Nanobody design against a Bacillales RelE/ParE family toxin

The binder covers a strand near the target's N-terminus and the helices beside it, a surface that mixes hydrophobic side chains with acidic and basic ones. The target is a type II toxin-antitoxin system toxin of the RelE/ParE family, and the binder is a nanobody. All structures and binding effects here are computed, not measured.

Target sequence: MYDIKFASKRVEKEMKSFSKDEIKMIEEAMNILSKNPRPANLDFGSVNRCTDVKRIKAKRLRVFYMIDDKNAVVQIGKIENRDSHCYGKDPRTWFQSRVC

Starting nanobody: QVQLQESGGGLVQAGGSLRLSCAASEHTYVGFVMGWFRQAPGKEREFVAAIRWYDGDTYYADSVKGRFTISRDNAKRTQYLQMSSLKPEDTAVYYCAASFSYSLRPKPSDYDYWGQGTQVTVSS

Co-folded model of the target and the binder:
Amino acid sequence: MYDIKFASKRVEKEMKSFSKDEIKMIEEAMNILSKNPRPANLDFGSVNRCTDVKRIKAKRLRVFYMIDDKNAVVQIGKIENRDSHCYGKDPRTWFQSRVC
Amino acid sequence: QVQLQESGGGLVQAGGSLRLSCAASEHTYVGFVMGWFRQAPGKEREFVAAIRWYDGDTYYADSVKGRFTISRDNAKRTQYLQMSSLKPEDTAVYYCAASFSYSLRPKPSDYDYWGQGTQVTVSS
Repeated sequence: MYDIKFASKRVEKEMKSFSKDEIKMIEEAMNILSKNPRPANLDFGSVNRCTDVKRIKAKRLRVFYMIDDKNAVVQIGKIENRDSHCYGKDPRTWFQSRVC
Repeated sequence: QVQLQESGGGLVQAGGSLRLSCAASEHTYVGFVMGWFRQAPGKEREFVAAIRWYDGDTYYADSVKGRFTISRDNAKRTQYLQMSSLKPEDTAVYYCAASFSYSLRPKPSDYDYWGQGTQVTVSS
């Protein structure tokens, strides 16, 4: 079972922008990832040109994360609502440790 | 700013019961795991119990197993500590805490938000 953490306080603050229904979708997605960080569904994949960063789709939300198998940790780096904002930010800025 | 607020503390006779409540001051989530810690005078803060919001999974300190029950109401985003068979050694300030870790953790350093505390006094 994997420990789920937010990679930064920025992600924590961004949770305020989601509705109650969206928060429930995020919690359900995190429960799935804690049991299997590479699910067979949810459109699981790697971010293009940054394969250390994984993504899943939870309804209209996208969750970007890293997997640390050695310590059994999943770090959530970004959650975005496709309909509200699509930021072209570099995934390497979402995590405190070096990625990609 | 998110704040946790405990309630339900007080004075109770040994063998009695109390129920503590903890809620966030805002509608937003403050973490995925909620916990209770306690601190007696001159002692370090000690883990009591923890619960995960999503599935209600729980973890208890050995000293309270079978006597204390942690629960939650997801609709109200409120968690409860039902304390039964209270002993004088349960006398402490009880703190509600929240963590963005998804796993149930007993160390205070794993918790991001803390309440102000509520006094529980168990008389002999």

Residues are numbered sequentially along each chain, not by an antibody scheme. Every mutation is in the binder and is compared with the reference, the best design so far.

Trial 1. With Asp112→Thr in CDR3, predicted affinity rises. The aspartate has no steady contact, while threonine brushes the target's Lys9 and Glu12. The binder's Tyr113 loses its hydrogen bond and packing with Glu12, so the benefit may come from removing a negative charge near that glutamate. This variant becomes the reference.

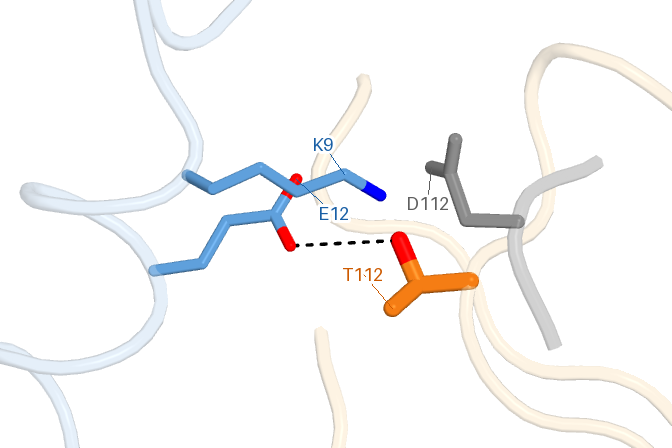
Asp112→Thr beside target Lys9 and Glu12, with the old side chain gray, the new one orange and target residues blue. Here and below, any dashes link polar atoms that lie close in one sampled model; a bond that most other predictions lack is treated as absent in the text.

Trial 2. Versus the reference, the Tyr102→Glu variant is predicted to be a far weaker binder. This CDR3 tyrosine forms a backbone-to-backbone hydrogen bond with target Ile4, packs against Ile4, Met30, Asn31 and Ser34, and hydrogen-bonds to Asn31. With glutamate, no reliable binding pose emerges. A charged side chain probably suits this partly hydrophobic site poorly.

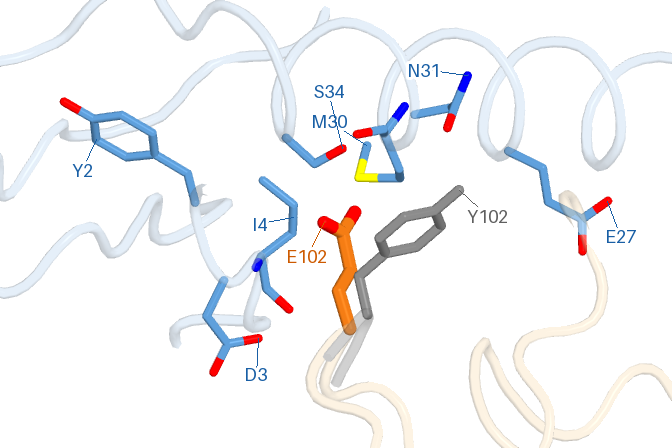
Tyr102→Glu, overlaid on the reference pose, with target Ile4, Met30, Asn31 and Ser34.

Trial 3. Modelled binding under Tyr102→Trp is greatly improved. Tryptophan keeps the backbone bond to target Ile4 and the packing on Ile4, Met30 and Asn31, and it reaches Glu27 instead of Ser34. The broader ring seems to outweigh the loss of the Asn31 hydrogen bond and of salt bridges from binder Arg77 to Glu27 and binder Arg105 to Asp3. Trp102 joins the reference.

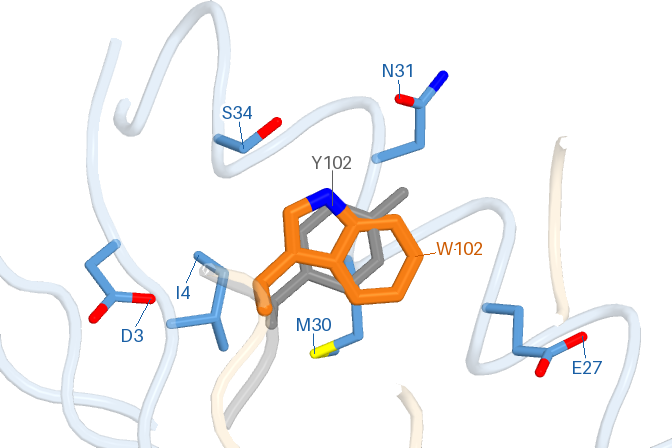
Tyr102→Trp among target Ile4, Glu27, Met30 and Asn31.

Trial 4. In the Thr28→Arg/Trp53→Arg variant, the binder's predicted hold is about the same. In CDR1, Thr28 only grazes target Lys16; arginine packs against it but brings like charges together, effects that may cancel. In CDR2, position 53 skims target Glu27 with either side chain. Neither mutation is kept.

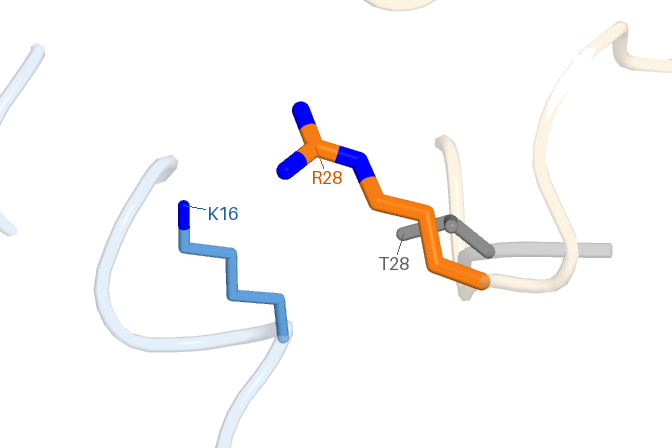
Thr28→Arg next to target Lys16.

Trial 5. The computed effect of Phe32→Tyr on binding is strongly detrimental. This CDR1 phenylalanine lies against target Phe6, Ile26, Glu27 and Met30, whereas tyrosine retains only Phe6 and Met30. The binder's Tyr29 and Thr112 also lose the hydrogen bonds they make in the reference, to Glu27 and Glu12 respectively, and its Phe100 leaves Met15. The added hydroxyl likely fits badly in this snug, largely nonpolar site.

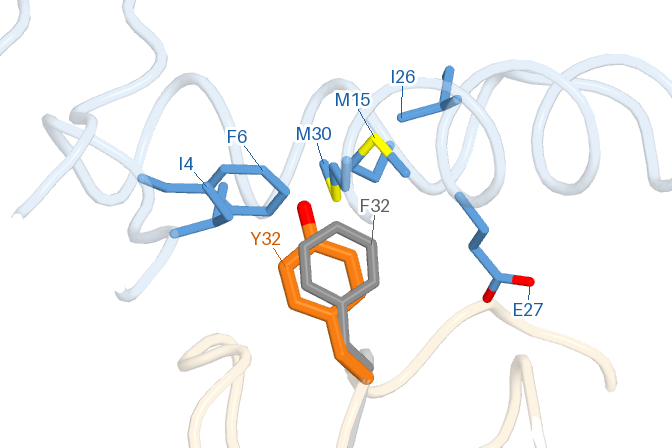
Phe32→Tyr with target Phe6, Ile26, Glu27 and Met30.

Trial 6. With Tyr113→Ser in CDR3, predicted affinity stays about where it was. The tyrosine makes only glancing contact with target Lys16, and serine makes no steady contact, so the ring appears dispensable by this stage. The reference is unchanged.

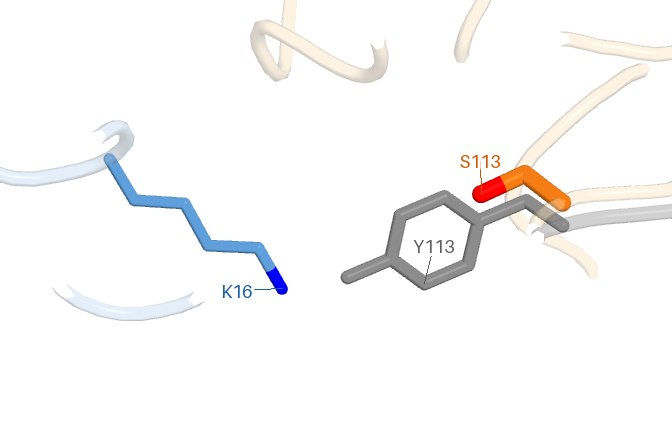
Tyr113→Ser near target Lys16.

Trial 7. The Phe100→Tyr variant is predicted to bind about as well as the reference. Either ring at this CDR3 position packs against target Phe6, Glu12 and Met15, suggesting room for a hydroxyl. Elsewhere, binder Ser103 and Arg105 gain polar contacts with Asp3 and Val2 meets Lys16, while Ser101 loses Asp3 and Tyr29 loses Met15. Phe100 stays.

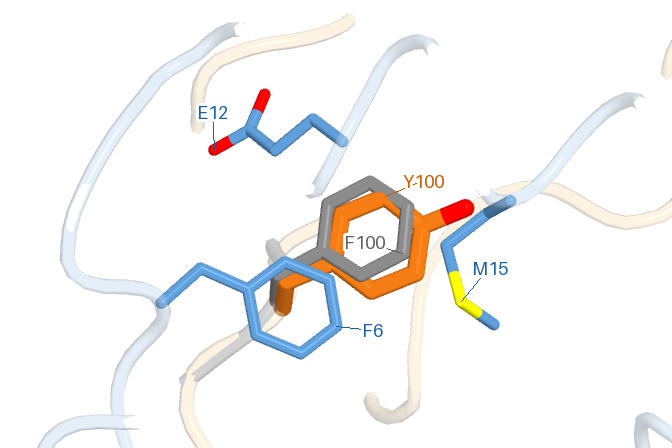
Phe100→Tyr against target Phe6, Glu12 and Met15.

Trial 8. Computed binding under Thr28→Met is essentially preserved. Methionine turns a light touch on target Lys16 into packing, without arginine's positive charge, yet brings no clear gain. Contact with this lysine seems to be worth little, and Thr28 stays.

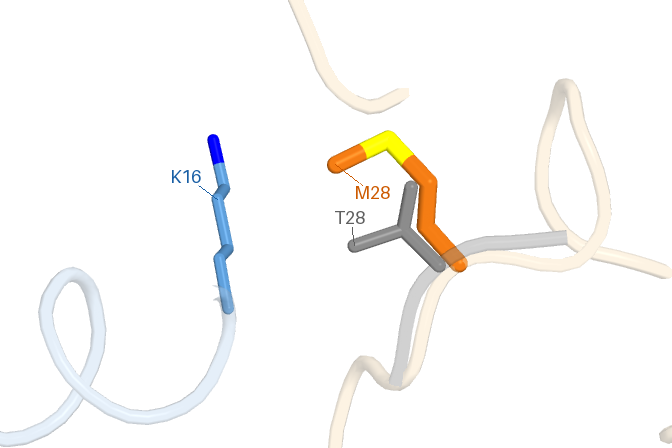
Thr28→Met beside target Lys16.

Trial 9. In the Phe32→Leu variant, the binder's modelled hold is weaker. Leucine keeps target Met30 but gives up Phe6, Ile26 and Glu27, and a new hydrogen bond from binder Tyr113 to Lys16 does not compensate. Together with the tyrosine result, this suggests that the site needs phenylalanine's shape as well as its nonpolar character.

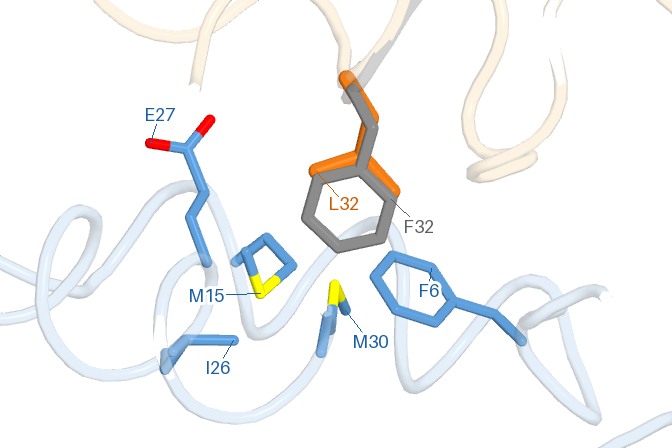
Phe32→Leu with target Phe6, Ile26, Glu27 and Met30.

Trial 10. The predicted effect of Trp102→Gly is severely detrimental. Glycine removes the ring that packs against target Ile4, Glu27, Met30 and Asn31, and the model finds no dependable pose. Glycine could in principle still make the backbone bond to Ile4, so the side chain appears to be what anchors the loop.

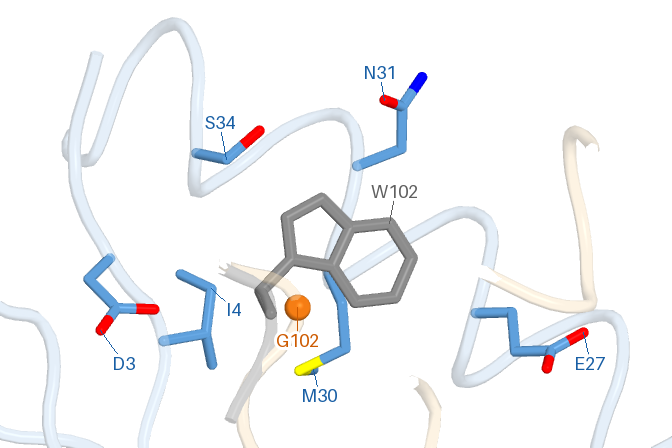
Trp102→Gly, overlaid on the reference pose, with target Ile4, Glu27, Met30 and Asn31.

Trial 11. With Ser101→Phe/Ser103→Gly in CDR3, predicted affinity rises. Position 101 trades a hydrogen bond to target Asp3 for packing on Lys5, whose long hydrocarbon stem can support a ring. Gly103 keeps the backbone hydrogen bond to Asp3, and binder Arg105 regains its salt bridge there. The gain cannot be assigned to either mutation alone, and both enter the reference.

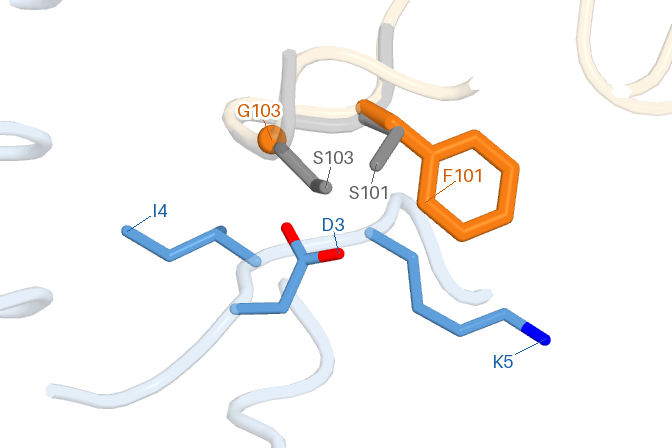
Ser101→Phe/Ser103→Gly along target Asp3, Ile4 and Lys5.

Trial 12. Versus the reference, the Gly103→Glu variant is expected to be a much weaker binder. The backbone bond to target Asp3 gives way to faint contact with Met1 and Asp3. The pose shifts, separating binder Phe32 from Met15 and Thr112 from Glu12. Bulk and negative charge next to Asp3 are plausible causes.

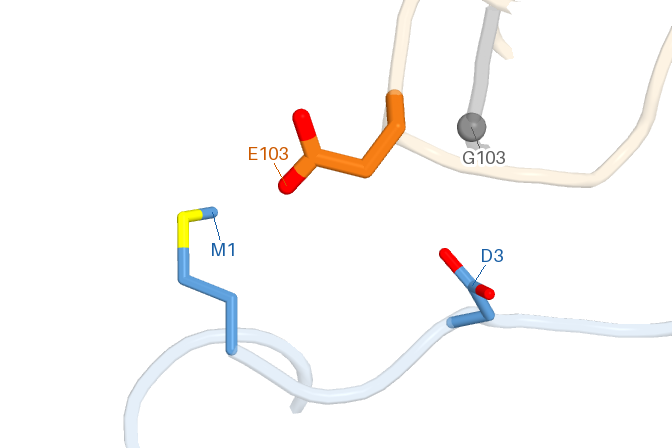
Gly103→Glu near target Met1 and Asp3.

Trial 13. Modelled binding under Thr112→Lys is badly impaired. Threonine hydrogen-bonds to target Glu12, and although lysine might pair with that acid, the variant has no trustworthy pose. The long, positive side chain may be crowded or repelled by the target's nearby Lys9 and Lys13.

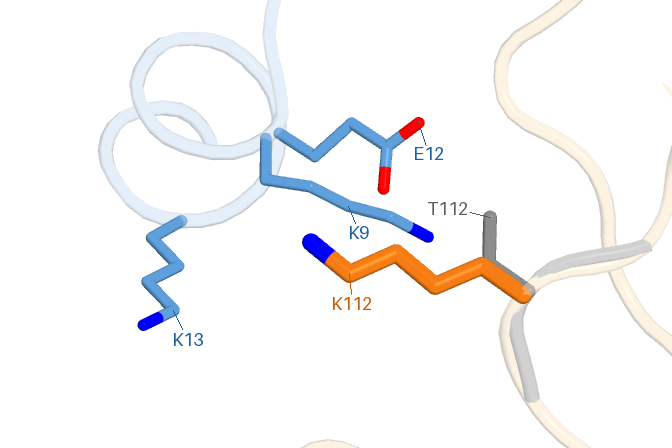
Thr112→Lys, overlaid on the reference pose, with target Lys9, Glu12 and Lys13.

Trial 14. In the Trp102→Phe variant, the binder's predicted hold is far weaker. Phenylalanine keeps the backbone bond to target Ile4 and packs on Ile4, Met30 and Asn31, but misses Glu27. The pose moves, breaking the hydrogen bonds from binder Gly103 to Asp3 and Thr112 to Glu12. A smaller aromatic ring apparently fills the site less well.

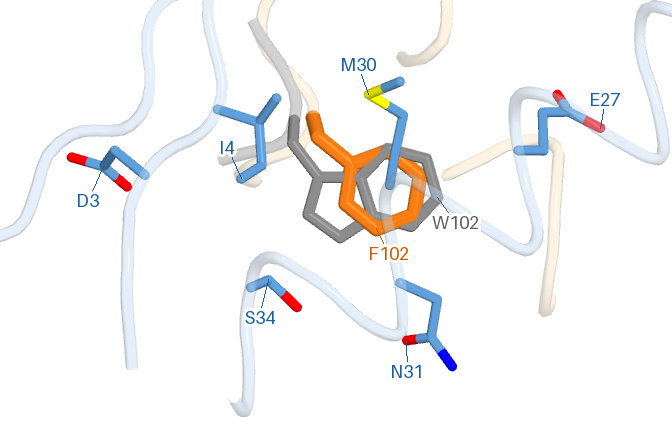
Trp102→Phe among target Ile4, Glu27, Met30 and Asn31.

Trial 15. The computed effect of Tyr54→Asp is strongly detrimental. This CDR2 tyrosine rests on target Glu27, Glu28 and Asn31, and with aspartate no convincing pose is found. The mutation removes the ring and puts an acid near two glutamates, both likely costs.

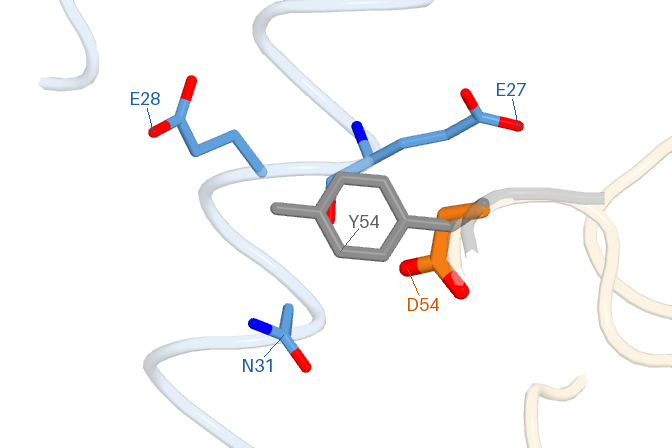
Tyr54→Asp, overlaid on the reference pose, with target Glu27, Glu28 and Asn31.

Trial 16. With Tyr54→Asn, predicted affinity falls sharply. Asparagine only just reaches target Glu27, Glu28 and Asn31, where tyrosine packs against them. Since a neutral replacement also fares badly, lost packing seems enough to cause a large drop without any charge repulsion.

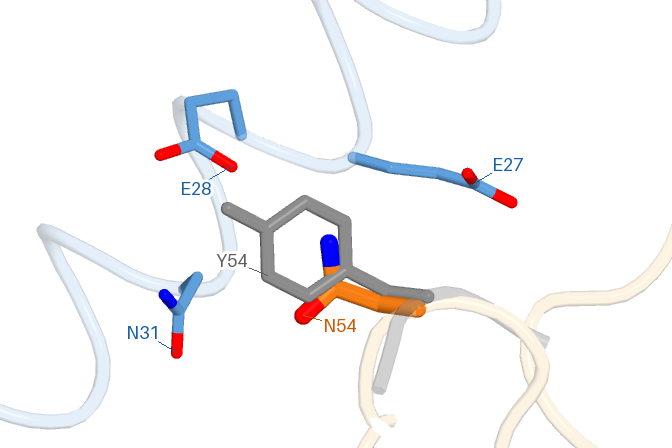
Tyr54→Asn facing target Glu27, Glu28 and Asn31.

Trial 17. Versus the reference, the Phe101→Leu variant is predicted to be the weaker binder. Leucine still packs on target Lys5, so the local contacts do not explain the drop. Further away, binder Phe32 loses Met15 and Thr112 loses its bond to Glu12, hinting that the ring helps seat the binder. Phe101 stays.

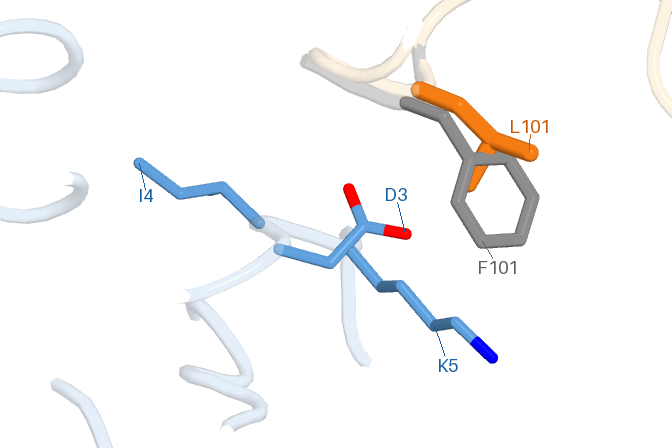
Phe101→Leu beside target Asp3, Ile4 and Lys5.

The best design overall comes from trial 11 and carries Ser101→Phe/Tyr102→Trp/Ser103→Gly/Asp112→Thr. It is predicted to bind far better than the starting nanobody, with a confidently modelled interface.

Final nanobody: QVQLQESGGGLVQAGGSLRLSCAASEHTYVGFVMGWFRQAPGKEREFVAAIRWYDGDTYYADSVKGRFTISRDNAKRTQYLQMSSLKPEDTAVYYCAASFFWGLRPKPSDYTYWGQGTQVTVSS

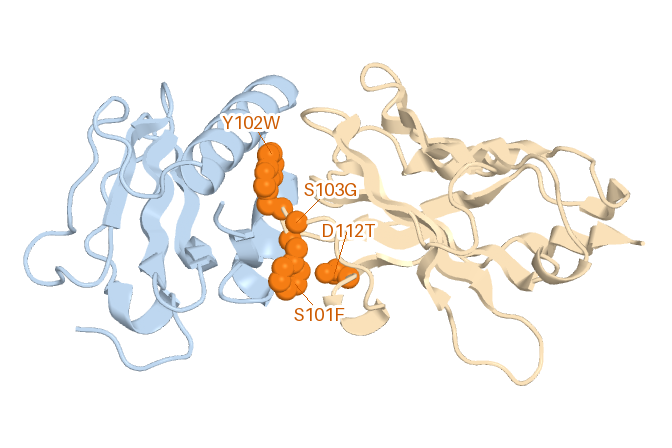
The whole final complex, with the target pale blue, the binder pale orange and side chains that differ from the start as orange spheres.

Against this target, the predictions favor aromatic packing supported by backbone hydrogen bonds to the N-terminal strand. Binder positions 102, 32 and 54 carry the interface. Position 102 does best with tryptophan, spanning target Ile4, Glu27, Met30 and Asn31. Position 32 favors phenylalanine against target Phe6, Met15, Ile26, Glu27 and Met30, and position 54 favors tyrosine's ring over Glu27, Glu28 and Asn31.

Around that core, the predictions favor phenylalanine over leucine at binder position 101, a small residue at 103 beside target Asp3, and small, neutral threonine at 112 beside target Glu12. Position 100 accepts phenylalanine or tyrosine, and the mutations tried at 28, 53 and 113 matter little. Changes to avoid are smaller side chains at 32, 54, 101 or 102, a hydroxyl on the ring at 32, acids at 54, 102 or 103, and either aspartate or lysine at 112.